Designing a minibinder against Citrus vacuolar proton pump subunit H

This site posed the problem of covering exposed hydrocarbon while accommodating the polar and charged groups scattered through it. On subunit H of the Citrus vacuolar proton pump, methionines, leucines and aromatic rings shared a mostly helical surface with lysines and amides. All structures and binding effects described here were computed, and none was measured.

Target sequence: MHKDPLFWRDNITNFEENDFQILRVLLTILDTSSDPRALAVACFDLSQFIQYHPAGRVIVTDLKAKERVMKLMNHENTEVTKSALLCIQRLFLGAKYTSFLQA

Starting binder, 94 residues: SKAEKLERLLKKFLKASGGSAEEIVSMAKNLAKKVKKVLKNPSKKKAKKILSELMEYLMKIAKEFGEINERAFEVGMQFFTALAQVLLEILDNL

Computed backbone of the complex, before any changes:
Amino acid sequence: MHKDPLFWRDNITNFEENDFQILRVLLTILDTSSDPRALAVACFDLSQFIQYHPAGRVIVTDLKAKERVMKLMNHENTEVTKSALLCIQRLFLGAKYTSFLQA
Amino acid sequence: SKAEKLERLLKKFLKASGGSAEEIVSMAKNLAKKVKKVLKNPSKKKAKKILSELMEYLMKIAKEFGEINERAFEVGMQFFTALAQVLLEILDNL
Repeated sequence: MHKDPLFWRDNITNFEENDFQILRVLLTILDTSSDPRALAVACFDLSQFIQYHPAGRVIVTDLKAKERVMKLMNHENTEVTKSALLCIQRLFLGAKYTSFLQA
Repeated sequence: SKAEKLERLLKKFLKASGGSAEEIVSMAKNLAKKVKKVLKNPSKKKAKKILSELMEYLMKIAKEFGEINERAFEVGMQFFTALAQVLLEILDNL
């Protein structure tokens, strides 16, 4: 889980390599993993990419992420659900969306 | 307070809906009441039940509500996801 804003600013262009291969790996994790930690990390990293890439919402939407993330919103593990919710909020409400409770 | 913030956002959503989407508006009021009760008397079991119900409706809202009114969709998504955040915080603290 990459929580450091400097990491995302410094490495955002690396996520574009090989037709967004890193993002496609994250989506494969959402489709195939049964590990709640892996699912939560994948959702969080998607939400961070959306926040830091100028076209992040469009790119992640074009990769068909919305349905995959929506399916995780009812997960029994709350860390998965929290990360999925943040990703959904940024996809639907704006790439820079932060927490309602923090605003 | 969280309850006051949720109530203000509910009122904003009701205004934006303009009398349309009556089913979704009715659910918004019902869920707001349930969340306010759990804020007053926190319960892990009740919070999980409300959260599960909310997430099923959030999927329905995201799929269907955008066809009605762009402003109502935006404020509605803000409201319903704010309810989810409150419930998740309650679960974290219990």

Initially, binder helix 3 lay against target Met70, Met73 and Asn74, helix 4 ran from target Thr78 to Leu101, and helix 1 met target Phe100 and Leu101. Each variant was made from, and compared with, the best design so far, called the reference. Replacements always refer to the binder.

1. T81H+L88E was predicted to bind far worse. Binder Thr81 had rested on target Leu85 and hydrogen-bonded to Gln89, while binder Leu88 had covered target Thr78, Thr81 and Lys82. The variant could not be placed reliably. A bulky imidazole may have crowded the first spot, or a carboxylate may have suited the second poorly.

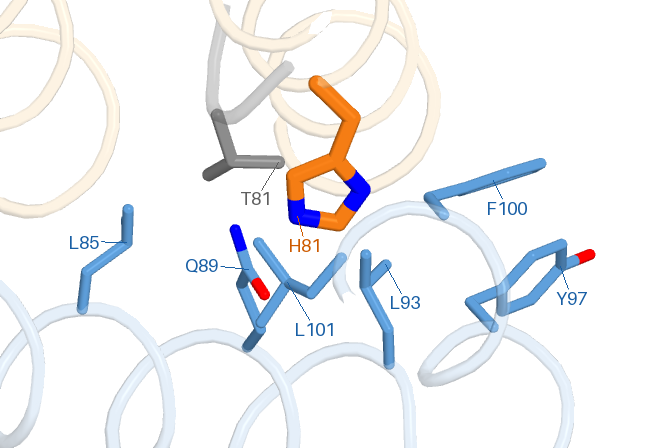
T81H near target Leu85 and Gln89, with the old side chain gray, the new one orange and target residues blue. Throughout, dashed lines are the polar contacts of just the one model drawn; the text follows the consensus of the predictions, so the two can differ.

2. F73V+E89Q lowered predicted affinity. In the reference, binder Phe73 lay against target Phe92, and binder Glu89 against target Leu101. The new binding mode was uncertain, but valine plausibly lacked the reach of the ring it replaced.

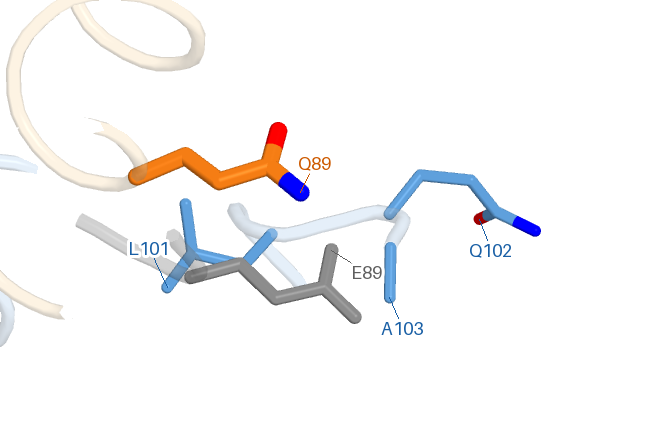
E89Q beside target Leu101, Gln102 and Ala103.

3. M59F+A62V was predicted to strengthen binding and became the reference. On helix 3, Phe59 kept the contact with target Met70, and Val62 settled against target Met70 and Phe92, which alanine had only grazed. Binder Leu58 also reached Met70 and binder Gln78 reached target Tyr97, although binder Gln85 lost a hydrogen bond to the target backbone. Fuller coverage of the hydrophobic patch probably explained the pair's gain.

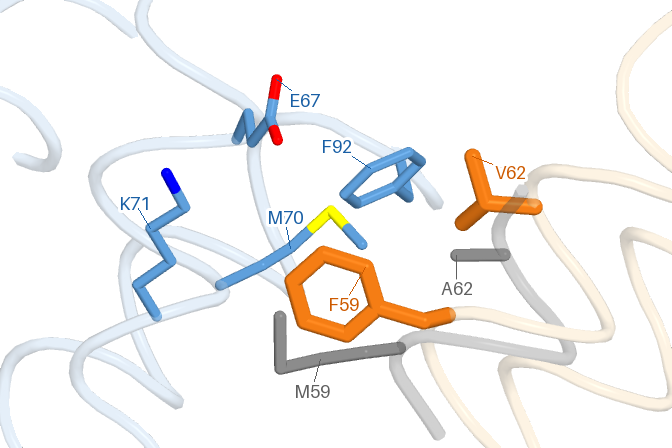
M59F+A62V with target Glu67, Met70, Lys71 and Phe92.

4. F73K+F80R was predicted to impair binding severely. Binder Phe73 had contacted target Phe92, and binder Phe80 had covered target Met73 and Ile88. No dependable complex emerged, probably because two charges now faced surfaces that could not compensate them for losing water.

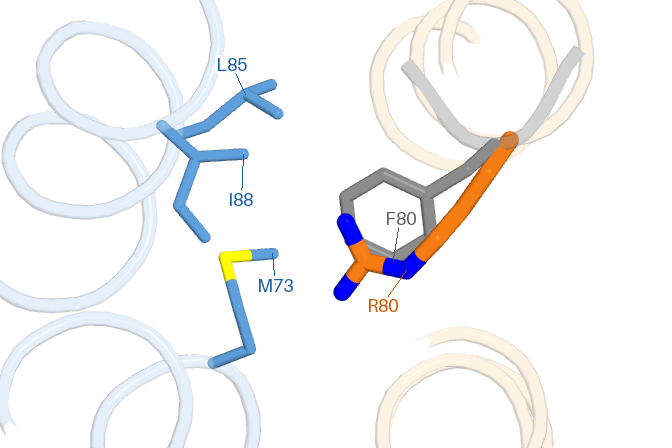
F80R near target Met73, Leu85 and Ile88, with the variant overlaid on the earlier design's pose.

5. With L6K+E74D, predicted affinity was much lower. Binder Leu6 had only brushed target Phe100, as binder Glu74 had target Leu93. Such light contacts did not explain why the variant lacked a clear pose. Lysine may have disturbed the packing of helix 1, and aspartate favors helices less than glutamate does.

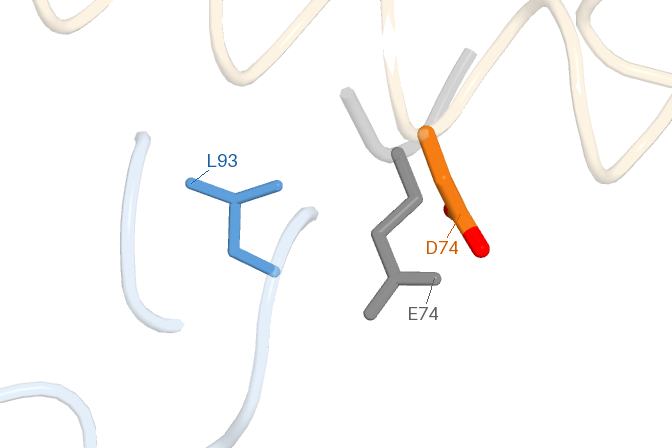
E74D next to target Leu93.

6. L9A+V86I was predicted to weaken binding greatly. Binder Ala9 still met target Phe100, and binder Ile86 remained at the fringe of target Leu101. However, binder Lys5 lost Phe100, and helix 3 lost contacts with target Met70 and Asn74. Changes so far apart suggested that the binder had shifted, perhaps because alanine offered less support than leucine.

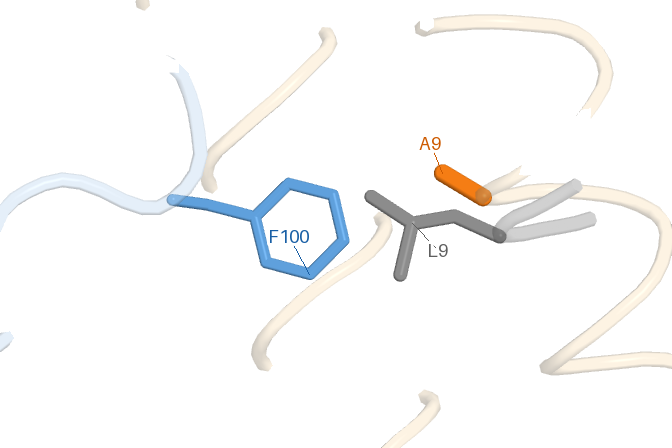
L9A beside target Phe100.

7. S52P+L58A was predicted to bind much worse. Binder Ser52 had hardly reached target Asn74, whereas binder Leu58 had lain against target Met70. The variant's position was unresolved. Proline, lacking a backbone NH, could have distorted helix 3, while alanine removed most of a hydrophobic side chain.

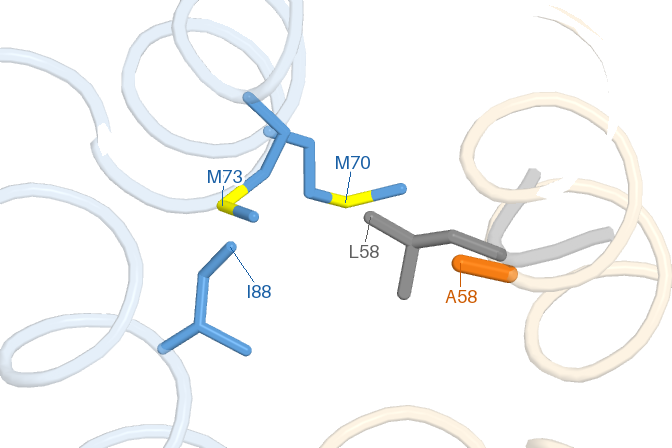
L58A with target Met70, Met73 and Ile88, the variant superimposed on the earlier design's pose.

8. Q78Y+Q85K sharply reduced predicted affinity. On helix 4, Tyr78 kept glutamine's contacts with target Leu93 and Tyr97 and added Phe100. Binder Lys85, however, gave up target Leu101 and only skimmed target Leu85, and binder Phe80 lost target Met73. The added aromatic contact apparently could not offset a poorer fit elsewhere.

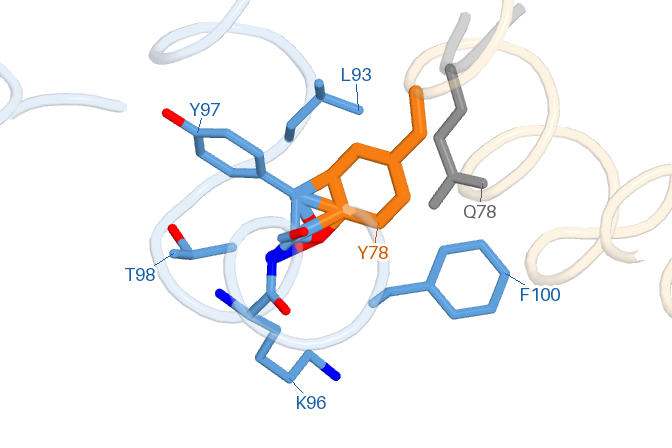
Q78Y among target Leu93, Lys96, Tyr97, Thr98 and Phe100.

9. V62T+E74N was predicted to impair binding. Binder Thr62 still met target Met70 and Phe92, and binder Asn74 stayed peripheral, but other contacts with target Lys71, Met73 and Tyr97 disappeared. Threonine resembles valine in shape but trades a methyl for a hydroxyl, which may have been costly against these nonpolar partners.

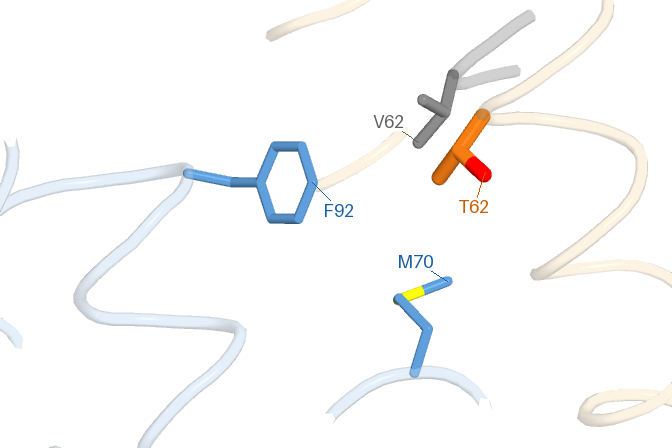
V62T with target Met70 and Phe92.

10. For K2W+A82K, predicted affinity was far lower. Binder Lys2 had made only glancing contact with target Leu101, while binder Ala82 had sat against target Phe100. The model offered no trustworthy arrangement. A long, charged lysine may not have fitted in alanine's place, though the tryptophan could also have interfered.

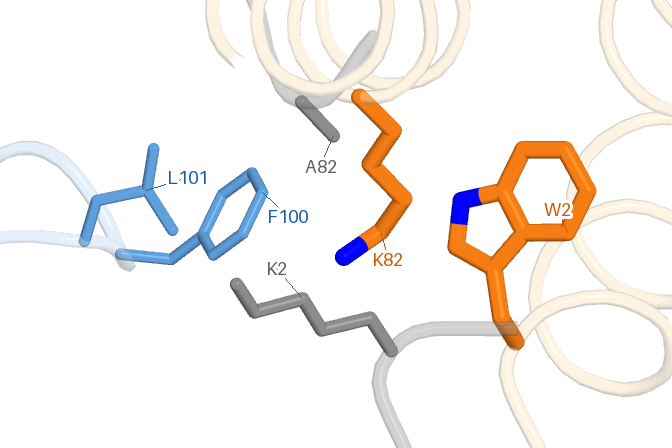
K2W+A82K near target Phe100 and Leu101.

11. S52K+A84G was predicted to improve binding, and both replacements were carried forward. Binder Lys52 lay against target Asn74, which serine had scarcely reached. Binder Gly84 largely withdrew from target Leu85, and binder Phe80 gained contact with that residue. Binder Leu58 also reached target Ile88, and binder Lys48 formed a salt bridge with target Glu76. Removing the methyl may have let the helices sit closer, but the lysine could equally have contributed.

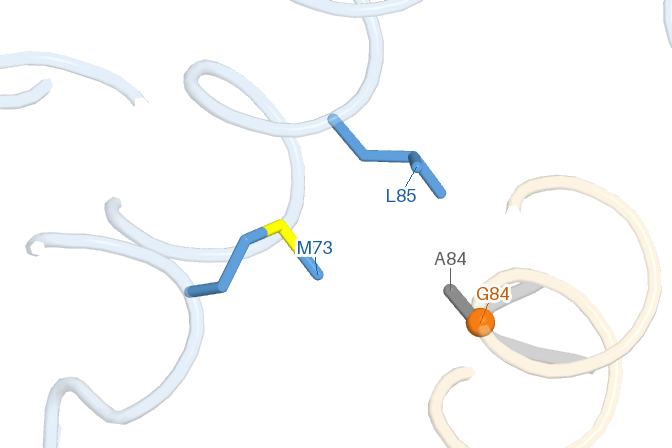
A84G with target Met73 and Leu85.

12. M55I+F73M was predicted to bind better and became the new reference. On helix 3, Ile55 kept target Met73 and Asn74 but released Lys71. On helix 4, the new methionine retained target Phe92. The recently gained salt bridge vanished, as did the contacts of binder Lys52 with target Asn74 and binder Leu58 with target Ile88. These losses left the improvement unexplained, although a flexible methionine might have fitted Phe92 more comfortably.

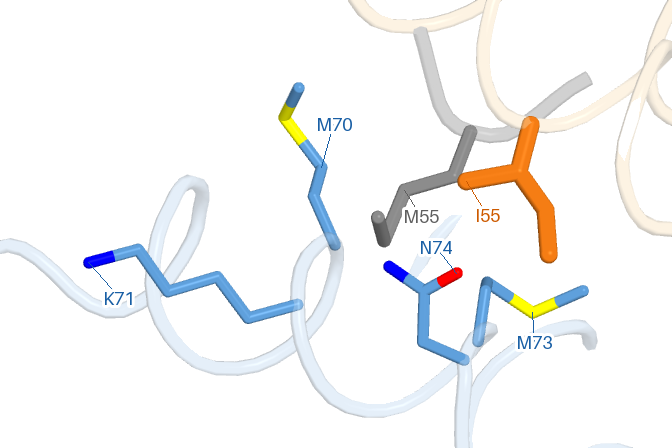
M55I among target Met70, Lys71, Met73 and Asn74.

13. R71E+Q85L was predicted to weaken binding markedly. Binder position 71 had no lasting target contact with either side chain. Binder Gln85 had hydrogen-bonded to target Gln89 and Ser99, whereas leucine lay against target Leu85, Leu86 and Leu101. Helix 3 also rearranged its contacts. The added hydrophobic packing probably did not repay the lost hydrogen bonds, and the charge reversal may have acted indirectly.

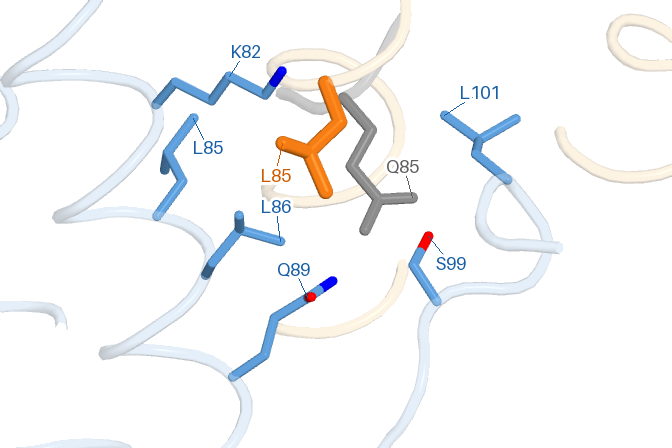
Q85L with target Lys82, Leu85, Leu86, Gln89, Ser99 and Leu101.

14. M77I+Q85L gave a lower predicted affinity. Binder Ile77 preserved methionine's contacts with target Phe92 and Leu93. The leucine again forfeited both hydrogen bonds, this time meeting only target Leu85. Two setbacks sharing Q85L pointed to the value of the amide, although that replacement was never tested alone.

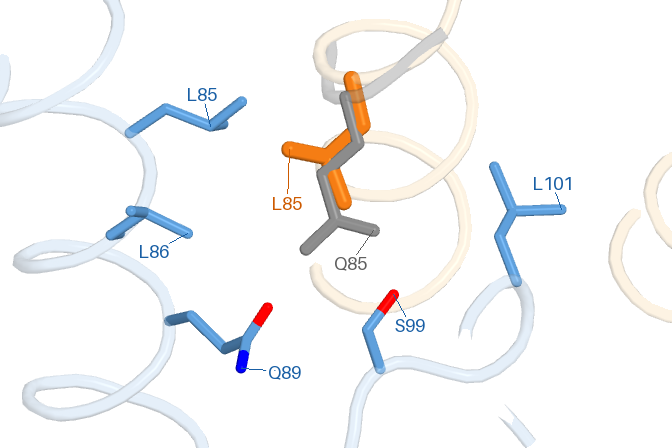
Q85L near target Leu85, Leu86, Gln89, Ser99 and Leu101.

15. G66E+A82G left predicted affinity about the same, and the reference was kept. Binder Glu66 formed a salt bridge with target Lys66 where glycine had made no steady contact. Binder Gly82 only brushed target Ser99, Phe100 and Leu101, whereas alanine had rested on Leu101. The changes may have cancelled, or both may have mattered little.

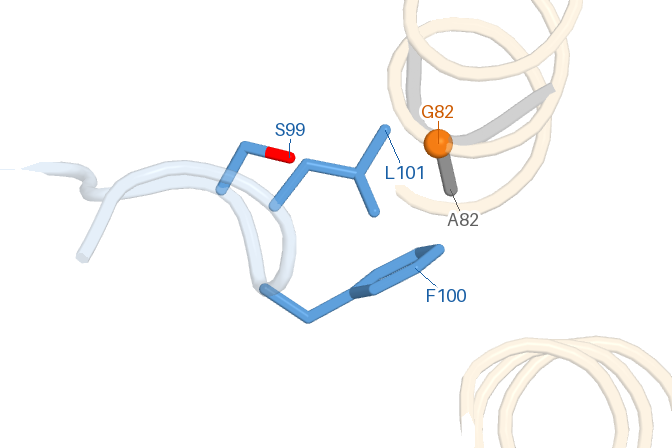
A82G beside target Ser99, Phe100 and Leu101.

16. V62E+E74D was predicted to bind far worse. Binder Val62 had spanned target Met70 and Phe92, while binder Glu74 had lightly contacted target Leu93. No convincing pose was found. A carboxylate on that hydrophobic patch was a likely cause, consistent with the milder loss in the threonine variant, but E74D had also appeared in an earlier steep decline.

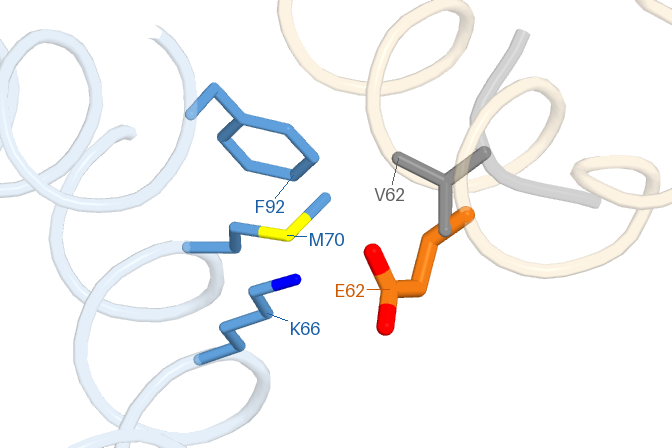
V62E with target Lys66, Met70 and Phe92.

17. E74W+F80Y was predicted to impair binding greatly. Binder Trp74 made fuller contact with target Leu93 than glutamate had, and binder Tyr80 kept phenylalanine's partners, target Met73, Leu85 and Ile88. The contacts alone did not account for the loss. Burying tyrosine's hydroxyl without a partner was one possible cause, and tryptophan's bulk another.

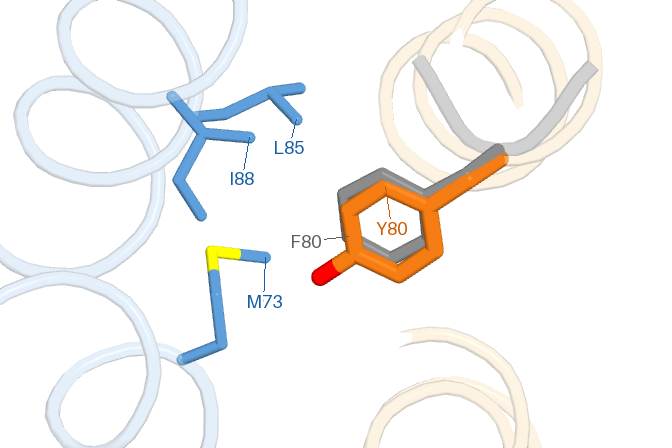
F80Y against target Met73, Leu85 and Ile88.

The best design was variant 12, carrying S52K+M55I+M59F+A62V+F73M+A84G. It had a confidently modelled interface and was predicted to bind far better than the starting binder.

Final sequence: SKAEKLERLLKKFLKASGGSAEEIVSMAKNLAKKVKKVLKNPSKKKAKKILKELIEYLFKIVKEFGEINERAMEVGMQFFTALGQVLLEILDNL

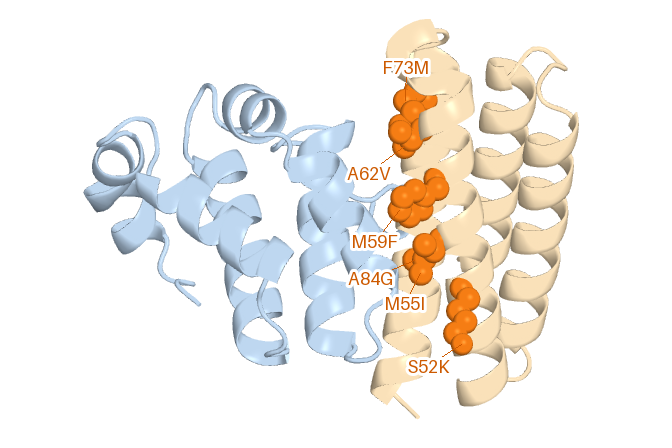
The final complex, with the target pale blue, the binder pale orange and side chains that differ from the start as orange spheres.

Because replacements came in pairs, individual preferences remained inferences. The predictions favored a continuous nonpolar face: binder Ile55 on target Met73, binder Leu58, Phe59 and Val62 around target Met70, binder Val62, Met73 and Met77 on target Phe92, and binder Phe80 over target Met73, Leu85 and Ile88. At the edges, binder Leu9 covered target Phe100, and binder Leu88 met target Thr81, Lys82 and Leu85.

They also favored small residues at binder positions 82 and 84, a compact Thr81 against target Leu85 and Gln89, and a Gln85 amide for hydrogen bonding to target Gln89 and Ser99. Binder Asp92 retained a salt bridge with target Lys82, though a newly added bridge elsewhere brought no net predicted gain. The changes to avoid, on these predictions, were charges or hydroxyls at binder positions 62 and 80, proline within helix 3, and trimming Leu9 or Leu58 to alanine. Every variant that replaced binder Glu74 also fared worse, so the predictions favored keeping it despite its slight contact with the target.